Nanobody design against a DUF559 domain-containing protein

The target is a DUF559 domain-containing protein from Enterovirga sp. DB1703.

Target sequence: MTRHEVKVWNWIREVLVPLGFHFRRQVPIGRYVVDFACLKQRLIVELDGEQHGRDPAIEAADRERDRLLSREGYQVLRFTNQDVDRRKIVVLDTILAALRGEWSARNPASPDVRSPYNRAN

Starting nanobody, numbered sequentially like the target: QVQLQESGGGLVQPGGSLRLSCIASGRSVSDYAMGWFRQVPGKERTFVSGIFWRNGRSYYVNSVKGRFTISRDRAKNTVYLQMNSLKPEDTAVYYCAAEDPNSDNNYWGQGTQVTVSS

This is the structural model for those sequences.
Amino acid sequence: MTRHEVKVWNWIREVLVPLGFHFRRQVPIGRYVVDFACLKQRLIVELDGEQHGRDPAIEAADRERDRLLSREGYQVLRFTNQDVDRRKIVVLDTILAALRGEWSARNPASPDVRSPYNRAN
Amino acid sequence: QVQLQESGGGLVQPGGSLRLSCIASGRSVSDYAMGWFRQVPGKERTFVSGIFWRNGRSYYVNSVKGRFTISRDRAKNTVYLQMNSLKPEDTAVYYCAAEDPNSDNNYWGQGTQVTVSS
């Protein structure tokens, strides 16, 4: 596991597992191996490398992977290494909101969901 | 452009209580995630508790659950950490943090010392 994957795993164990959410690491789902999964809630958490968001081909592959995982009933959350390094509270809140069924109303790709996270001050 | 000022630290006996305050100023933090971290000299800062300003959802590390309570007062732009049943291992400098979910901007206060000693 990468340094950032170790951090997120420790956060999951420290904060989310005591709330009753059981995560697995490096989980095979279909033809993919995902970084973290909460199988009961059908939630996947992925960490992106530094080139994500700057390479259209990588972004297209991520969208295809997410589409295929969604057909298997999974919701996919993606965070950058910078998110992990600088925004622990936001990452934890986003994961927990998704685990509790609140994430679809707060999906970063939707204006309604992004409003709490993307509003100008 | 966000300024954070902690207060409420001090010296307390084991089993005692303290309430830390963190006042935010400079710009609105209505969409921010707020929290407390602590640091013992020679070690890195570690997460203690967090709260999302808009909805009040709170998060705790396991070692403080049941003893610490984070809360917010939107009218005063203030986040609190109520610390009960304090232990010597809670001794640290406590830092307030604000995380902007929409940018790379993090903000930190100057820290307030909490010392739990007989």
């Amino acid at each position: 596991m990468t340094r950032h994957e170790v951090k997120v795993w420790n956060w999951i164990r420290e904060v989310l597992v005591p709330l009753g959410f059981h995560f697995r690491r490096q989980v095979p789902i279909g033809r993919y191996v995902v970084d973290f999964a909460c199988l009961k809630q059908r939630l996947i958490v992925e960490l992106d490398g530094e080139q994500h968001g700057r390479d259209p081909a990588i972004e297209a592959a991520d969208r295809e992977r997410d589409r295929l995982l969604s057909r298997e009933g999974y919701q996919v959350l993606r965070f950058t290494n910078q998110d992990v390094d600088r925004r622990k509270i936001v990452v934890l809140d986003t994961i927990l909101a998704a685990l509790r069924g609140e994430w679809s109303a707060r999906n970063p790709a939707s204006p309604d969901v992004r409003s709490p996270y993307n509003r100008a001050n | 452009q966000v300024q954070l000022q902690e207060s409420g630290g001090g010296l307390v006996q084991p089993g005692g209580s303290l309430r830390l305050s963190c006042i935010a100023s400079g710009r609105s933090v209505s969409d921010y995630a707020m929290g407390w971290f602590r640091q013992v000299p020679g070690k890195e800062r570690t997460f203690v508790s967090g709260i999302f300003w808009r909805n009040g959802r709170s998060y705790y590390v396991n070692s403080v659950k049941g003893r610490f309570t984070i809360s917010r007062d939107r009218a005063k732009n203030t986040v609190y950490l109520q610390m009960n049943s304090l232990k010597p291992e809670d001794t640290a400098v406590y830092y307030c943090a604000a995380e902007d979910p929409n940018s790379d901007n993090n903000y930190w206060g100057q820290g307030t010392q909490v010392t739990v000693s007989s």

All structures and binding outcomes described here are computed predictions, and none has been measured.

The first variant is P101I. The binder's Pro101, in CDR3, rests against the target's Val90 and Tyr117. By the score the variant is inferior, and the starting design remains the incumbent. The model cannot place it on the target with confidence. Proline restricts the backbone, so this version of the loop may rely on its stiffness.

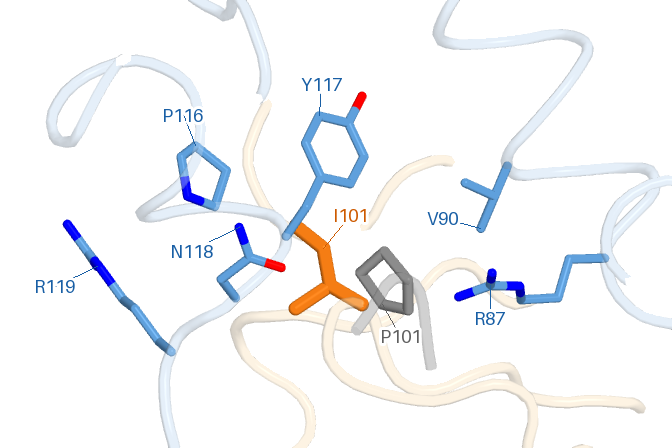
P101I laid onto the earlier pose, with the old side chain gray, the new one orange and target residues, including Val90 and Tyr117, blue. Only one of the repeated predictions is pictured each time, with dashes for its possible hydrogen bonds; the discussion ignores those that don't recur across predictions.

Y59S+N106S edits two loops. Tyr59 in CDR2 lies against the target's Val15, Asp93 and Leu96 and hydrogen-bonds to Asp93, while Asn106 in CDR3 bonds to the backbone of target Arg86. The pair is inferior by the score and is dropped. No dependable pose emerges. Serine would leave the valine and leucine less covered, though either edit could be responsible.

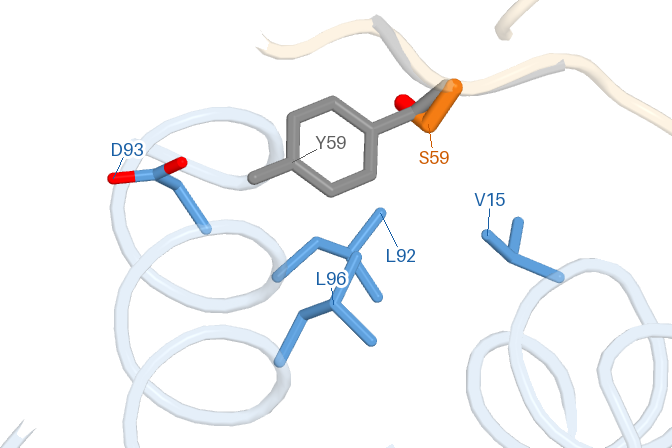
Y59S overlaid on the earlier pose, near target Val15, Leu92, Asp93 and Leu96.

F52H replaces a CDR2 phenylalanine that touches the target's Asp93 and Tyr117. This variant is far superior by the score and becomes the incumbent. His52 keeps the Asp93 contact and gives up Tyr117. Elsewhere, the binder's Ala33 reaches target Val90, and its Phe47 leaves target Ile89. A smaller, polar side chain is probably a better neighbor for a carboxylate than a phenyl ring, although the contacts alone do not explain so large a gain.

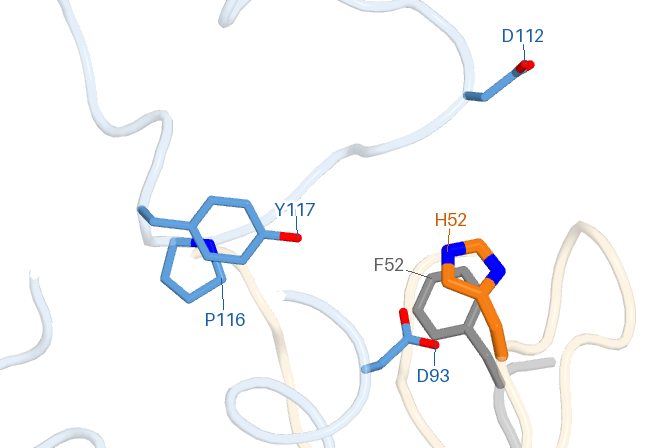
F52H with target Asp93, Asp112, Pro116 and Tyr117.

Next comes H52K+D104Y. His52 sits against target Asp93. Asp104, in CDR3, touches and hydrogen-bonds to target Gln82, bonds through its backbone to Arg86 and forms a salt bridge with Arg87. The score rates the variant far inferior, and the incumbent stays. Its placement is uncertain. Lysine could in principle pair with Asp93, but both new side chains are longer than the old ones and may not fit. Their effects cannot be separated.

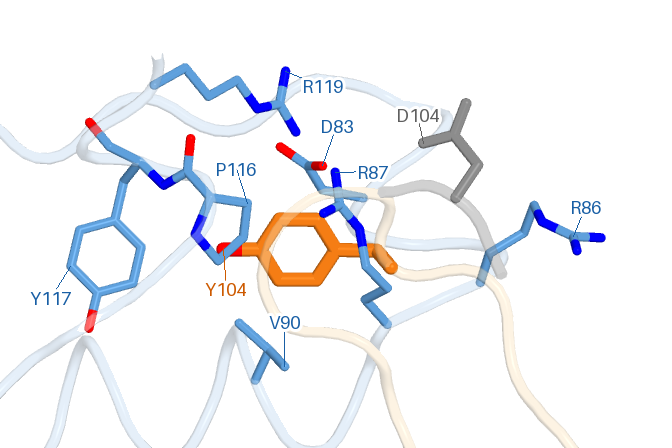
D104Y on the earlier pose, with target residues including Asp83, Arg86 and Arg87.

Y59D changes the CDR2 tyrosine alone. In the incumbent it covers the target's Val15, Ile89, Leu92, Asp93 and Leu96 and hydrogen-bonds to the Ile89 backbone. The result is far inferior by the score and is discarded. The model finds no convincing complex. Aspartate would bring a charge into a mostly hydrophobic patch and set it beside the like charge of Asp93, and both are likely to be costly.

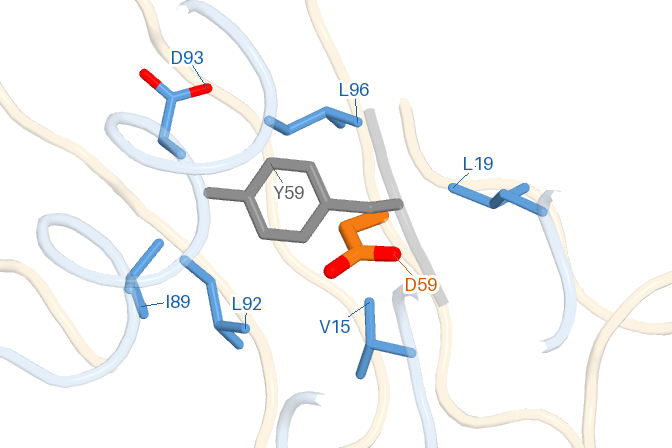
Y59D superposed on the earlier pose, among target Val15, Ile89, Leu92, Asp93 and Leu96.

A33Y puts an aromatic ring in CDR1, where the methyl group of Ala33 meets the target's Ile89 and Val90. Far inferior by the score, this variant leaves the incumbent in place. It has no reliable docking arrangement. Since even alanine reaches the target from here, there is probably too little room for tyrosine.

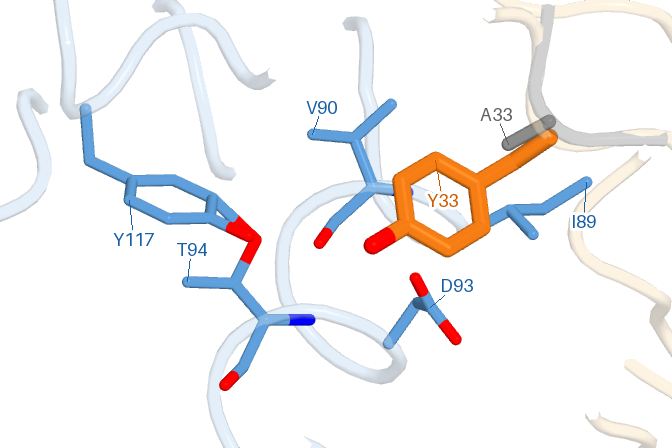
A33Y laid onto the earlier pose, beside target Ile89, Val90 and Asp93.

P101I+D104P moves the proline within CDR3. Pro101 now touches only target Val90, and Asp104 holds the target's Gln82, Arg86 and Arg87 as before. The combination is superior by the score, and both edits are carried forward. Ile101 makes a backbone hydrogen bond to Arg87. Pro104 still lies against Gln82 and keeps the backbone bond to Arg86, but loses the Gln82 hydrogen bond and the salt bridge. The binder's Asp100 gains a backbone bond to Arg87, and its Asn106 gains a bond to Arg86.

The new proline may hold the loop in a shape that favors these bonds. P101I was unfavorable alone, but that was before F52H, and D104P has no separate test, so the credit belongs to the pair.

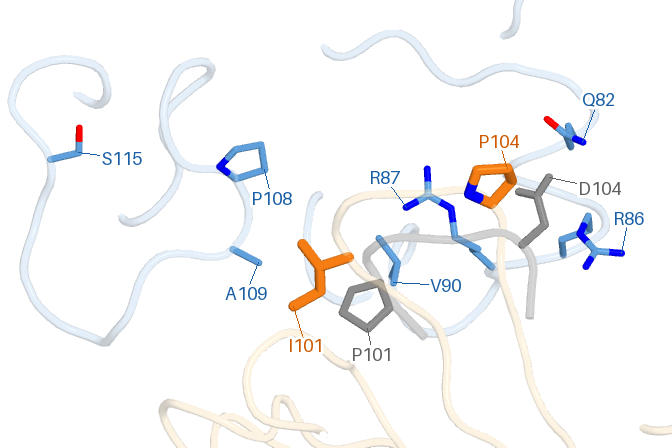
P101I+D104P with target Gln82, Arg86, Arg87 and Val90.

A33I offers an aliphatic replacement for the CDR1 alanine, which still touches target Ile89 and Val90. By the score it is far inferior, so alanine stays. The model gives no trustworthy pose. Isoleucine matches its neighbors chemically yet fares as tyrosine did, which suggests that the limit here is space.

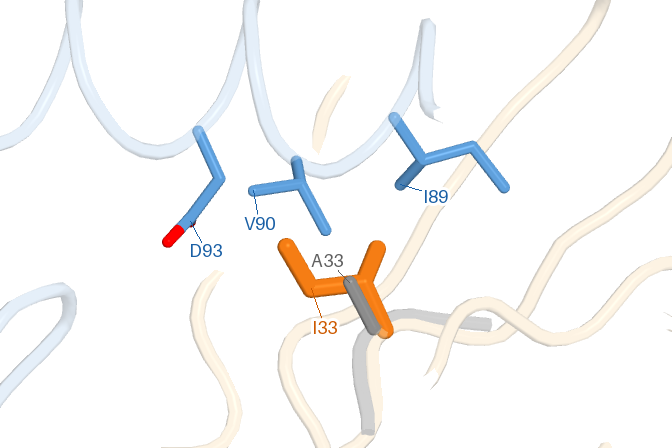
A33I overlaid on the earlier pose, next to target Ile89, Val90 and Asp93.

In Y59N+N106Y, one tyrosine is removed and another added. Tyr59 covers the target patch around Val15, Leu92 and Leu96, while Asn106 lies against target Arg86 and hydrogen-bonds to it, including to its backbone. The variant proves far inferior by the score and is set aside. Its position on the target is unresolved. A polar amide probably serves the hydrophobic patch poorly, and a bulky ring may disrupt the Arg86 bonds, but neither edit is isolated.

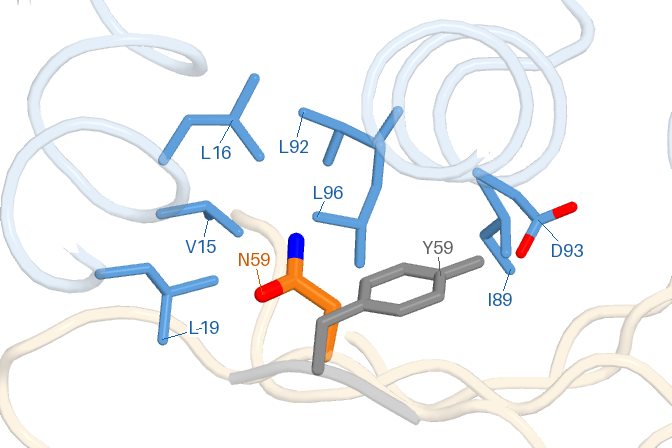
Y59N on the earlier pose, with target Val15, Ile89, Leu92, Asp93 and Leu96.

Y59L substitutes an aliphatic side chain for the same tyrosine, which touches target Val15, Ile89, Leu92, Asp93 and Leu96 and bonds to the Ile89 backbone. The score finds it superior, making it the new incumbent. Leu59 retains all of these neighbors except Ile89, and the hydrogen bond is gone. The binder's Phe47 gains contact with target Lys88, while its Ala33 loses Val90. The patch seems to need hydrophobic cover more than a ring or a hydroxyl, and leucine may supply it with less crowding.

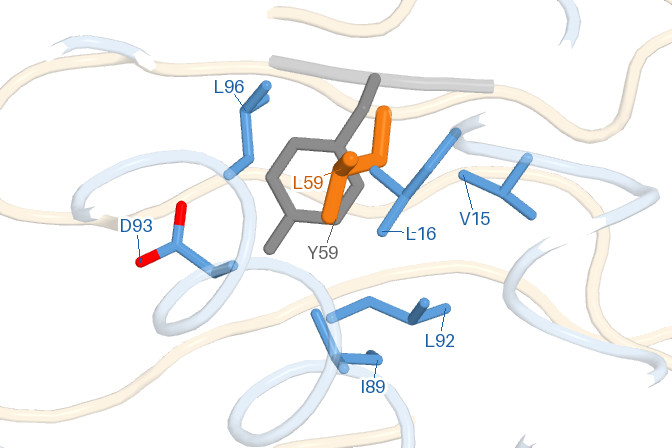
Y59L among target Val15, Ile89, Leu92, Asp93 and Leu96.

S103I alters a CDR3 serine whose backbone hydrogen-bonds to target Arg87. The variant is level with the incumbent by the score and is not adopted. Ile103 keeps that bond, while the binder's Asn106 loses its close fit against target Arg86 and one bond to it. An interaction made through the main chain can survive a change of side chain, which probably explains the tolerance.

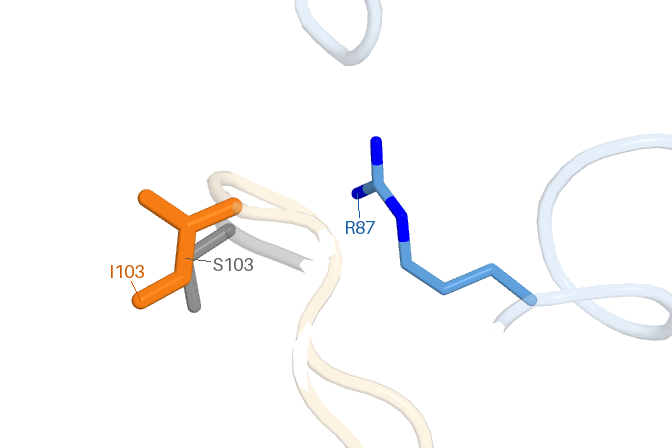
S103I beside target Arg87.

E99W edits the base of CDR3. Glu99 lies against the target's Arg87 and Ile89 and hydrogen-bonds to the backbone of Lys88, Ile89 and Val90. This one is far inferior by the score, and glutamate is retained. No credible complex is predicted. The carboxylate probably caps exposed backbone NH groups near the start of a target helix, a job that tryptophan cannot do.

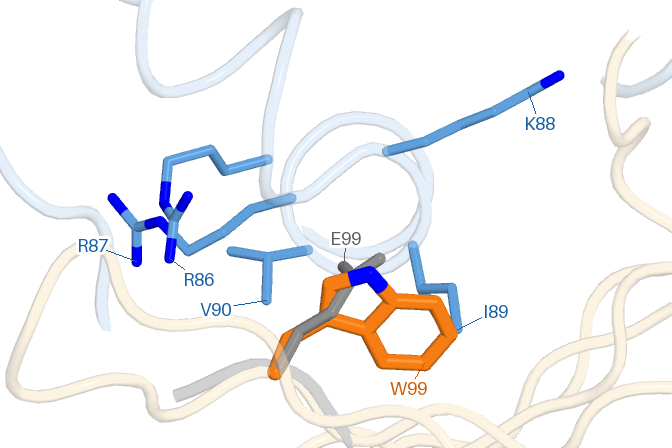
E99W superposed on the earlier pose, with target Arg86 through Val90.

L59I exchanges the CDR2 leucine, in contact with target Val15, Leu92, Asp93 and Leu96, for its isomer. The score shows no real difference, so leucine stays. Ile59 touches only Val15 and Leu92. Covering those two with a nonpolar side chain may be most of what this position has to do.

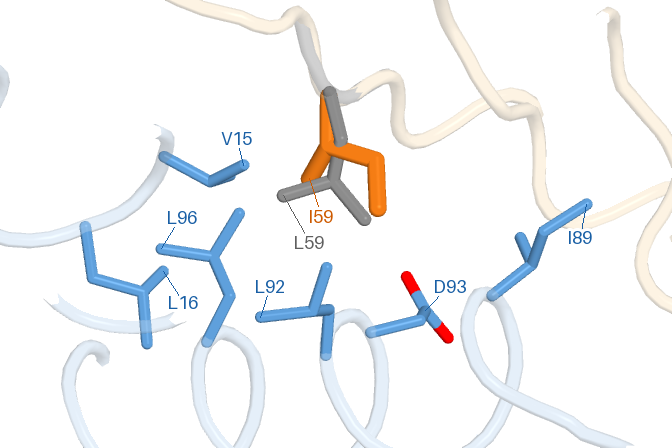
L59I near target Val15, Leu92, Asp93 and Leu96.

E99V tries a small hydrophobic residue in place of the glutamate that bonds to the target backbone from Lys88 to Val90. It comes out far inferior by the score and is not kept. The model again cannot settle on a pose. With both a large and a small replacement faring badly, loss of the carboxylate's hydrogen bonds is a likelier cause than bulk alone.

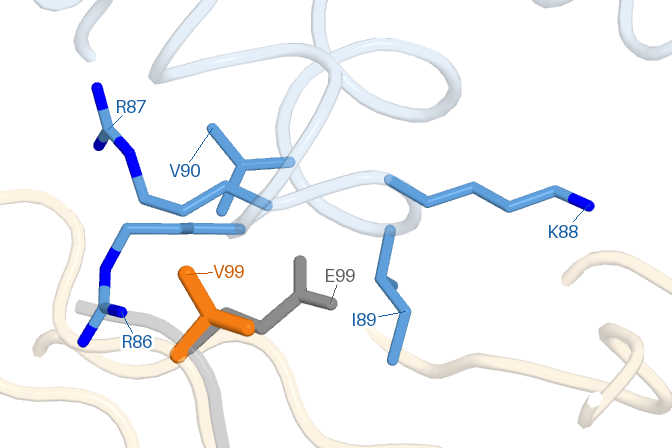
E99V laid onto the earlier pose, with target Arg86 through Val90.

N102W enlarges a CDR3 residue that only grazes the target's Arg87 and Arg114. By the score the variant is comparable to the incumbent, which stands. Trp102 spreads against target Arg114, Asn118 and Arg119. These lie in the C-terminal tail, which may be too mobile or exposed for the added contact to count for much.

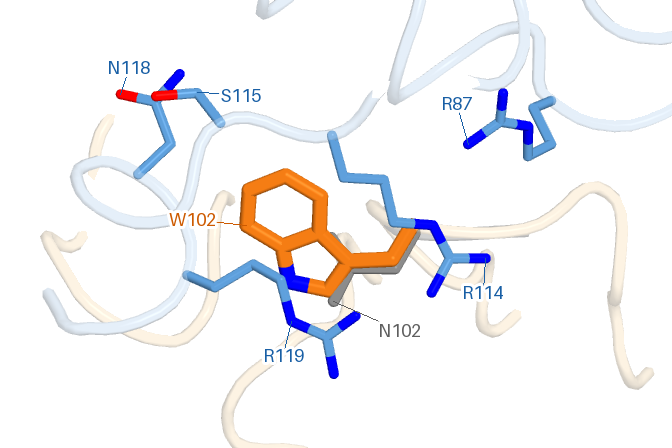
N102W with target Arg87, Arg114, Asn118 and Arg119.

S58R adds a positive charge in CDR2, where Ser58 has only marginal contact with target Leu96. The outcome is neither superior nor inferior by the score, and serine remains. Arg58 is just as loosely associated with Leu96, so the side chain probably points away from the interface.

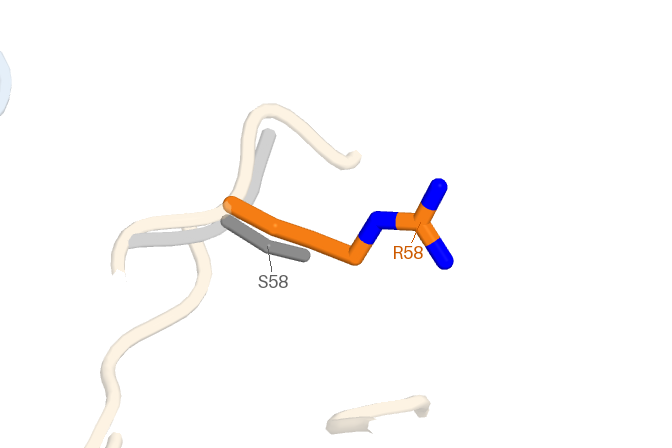
S58R, with no target residue close enough to be drawn.

L59Q+S103N introduces two amides. Leu59 covers target Val15, Leu92, Asp93 and Leu96, and Ser103 bonds through its backbone to target Arg87. The score places the pair far below the incumbent, and neither edit is kept. The binding mode is uncertain. Glutamine is the likelier culprit, since the patch favors nonpolar cover and position 103 tolerated isoleucine, but asparagine there has no separate test.

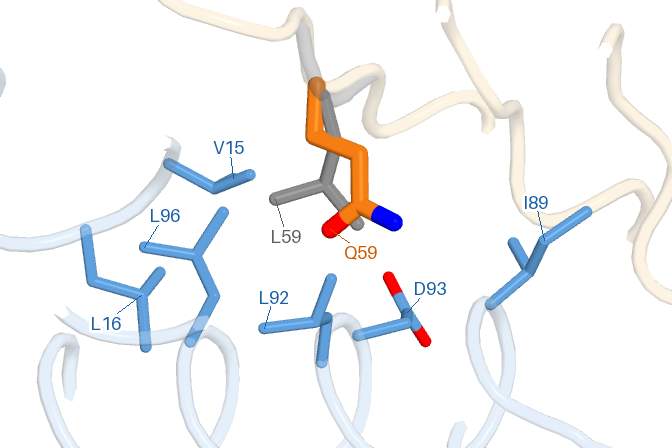
L59Q overlaid on the earlier pose, among target Val15, Leu92, Asp93 and Leu96.

H52N replaces the CDR2 histidine that sits against target Asp93. It ties with the incumbent by the score, so histidine is retained. Asn52 keeps the contact and adds a hydrogen bond to Asp93. The binder's Ala33 regains target Val90, while its Asn106 loses its close fit against target Arg86. Either compact polar residue appears to suit the site, and the extra bond brings no net benefit.

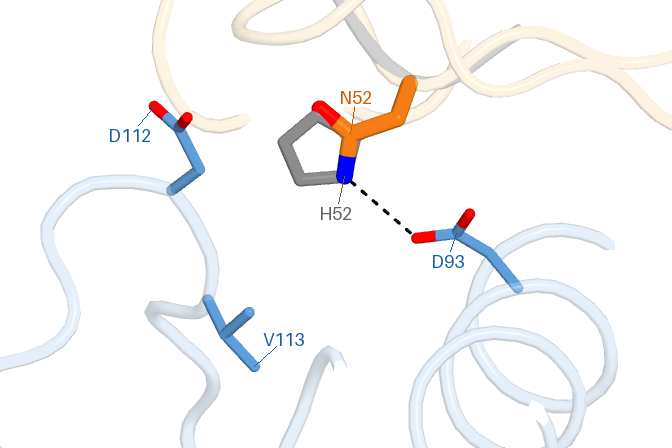
H52N with target Asp93, Asp112 and Val113.

The best design overall carries F52H+Y59L+P101I+D104P. It is far superior to the start by the score, and its interface is predicted with confidence.

Final sequence: QVQLQESGGGLVQPGGSLRLSCIASGRSVSDYAMGWFRQVPGKERTFVSGIHWRNGRSLYVNSVKGRFTISRDRAKNTVYLQMNSLKPEDTAVYYCAAEDINSPNNYWGQGTQVTVSS

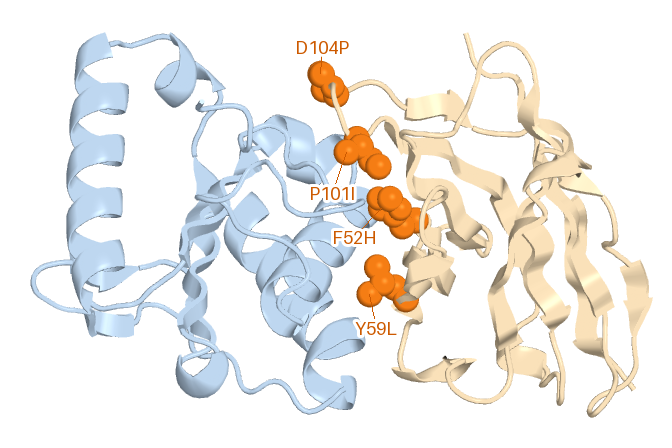
The whole final complex, with the target pale blue, the binder pale orange and the side chains that differ from the start as orange spheres.

The predictions favor a binder that pairs hydrogen bonds to the target's Arg86 to Val90 stretch with close-fitting cover of the neighboring hydrophobic surface. Binder Glu99 should stay, since it bonds to the backbone of target Lys88, Ile89 and Val90, and both hydrophobic replacements are heavily penalized. CDR3 also holds target Arg87 through the backbone of Asp100, Ile101 and Ser103, and target Arg86 through Pro104 and Asn106. Ile101 and Pro104 are best kept together.

Over target Val15 and Leu92, the model favors leucine or isoleucine at binder position 59. Every variant with serine, aspartate, asparagine or glutamine there is inferior, though only aspartate is tested alone. Position 33, against target Ile89, appears to need a small residue such as alanine, so tyrosine and isoleucine are to be avoided. Beside target Asp93, position 52 does best with a compact polar side chain, histidine or asparagine.

The modelled interface also uses the binder's framework Phe37 and Phe47 against target Lys88 and Ile89, and salt bridges from binder Arg57 to target Asp93 and Glu102, none of them tested by an edit. Larger side chains at binder positions 58, 102 and 103 are tolerated when tried singly, but bring no predicted gain in binding.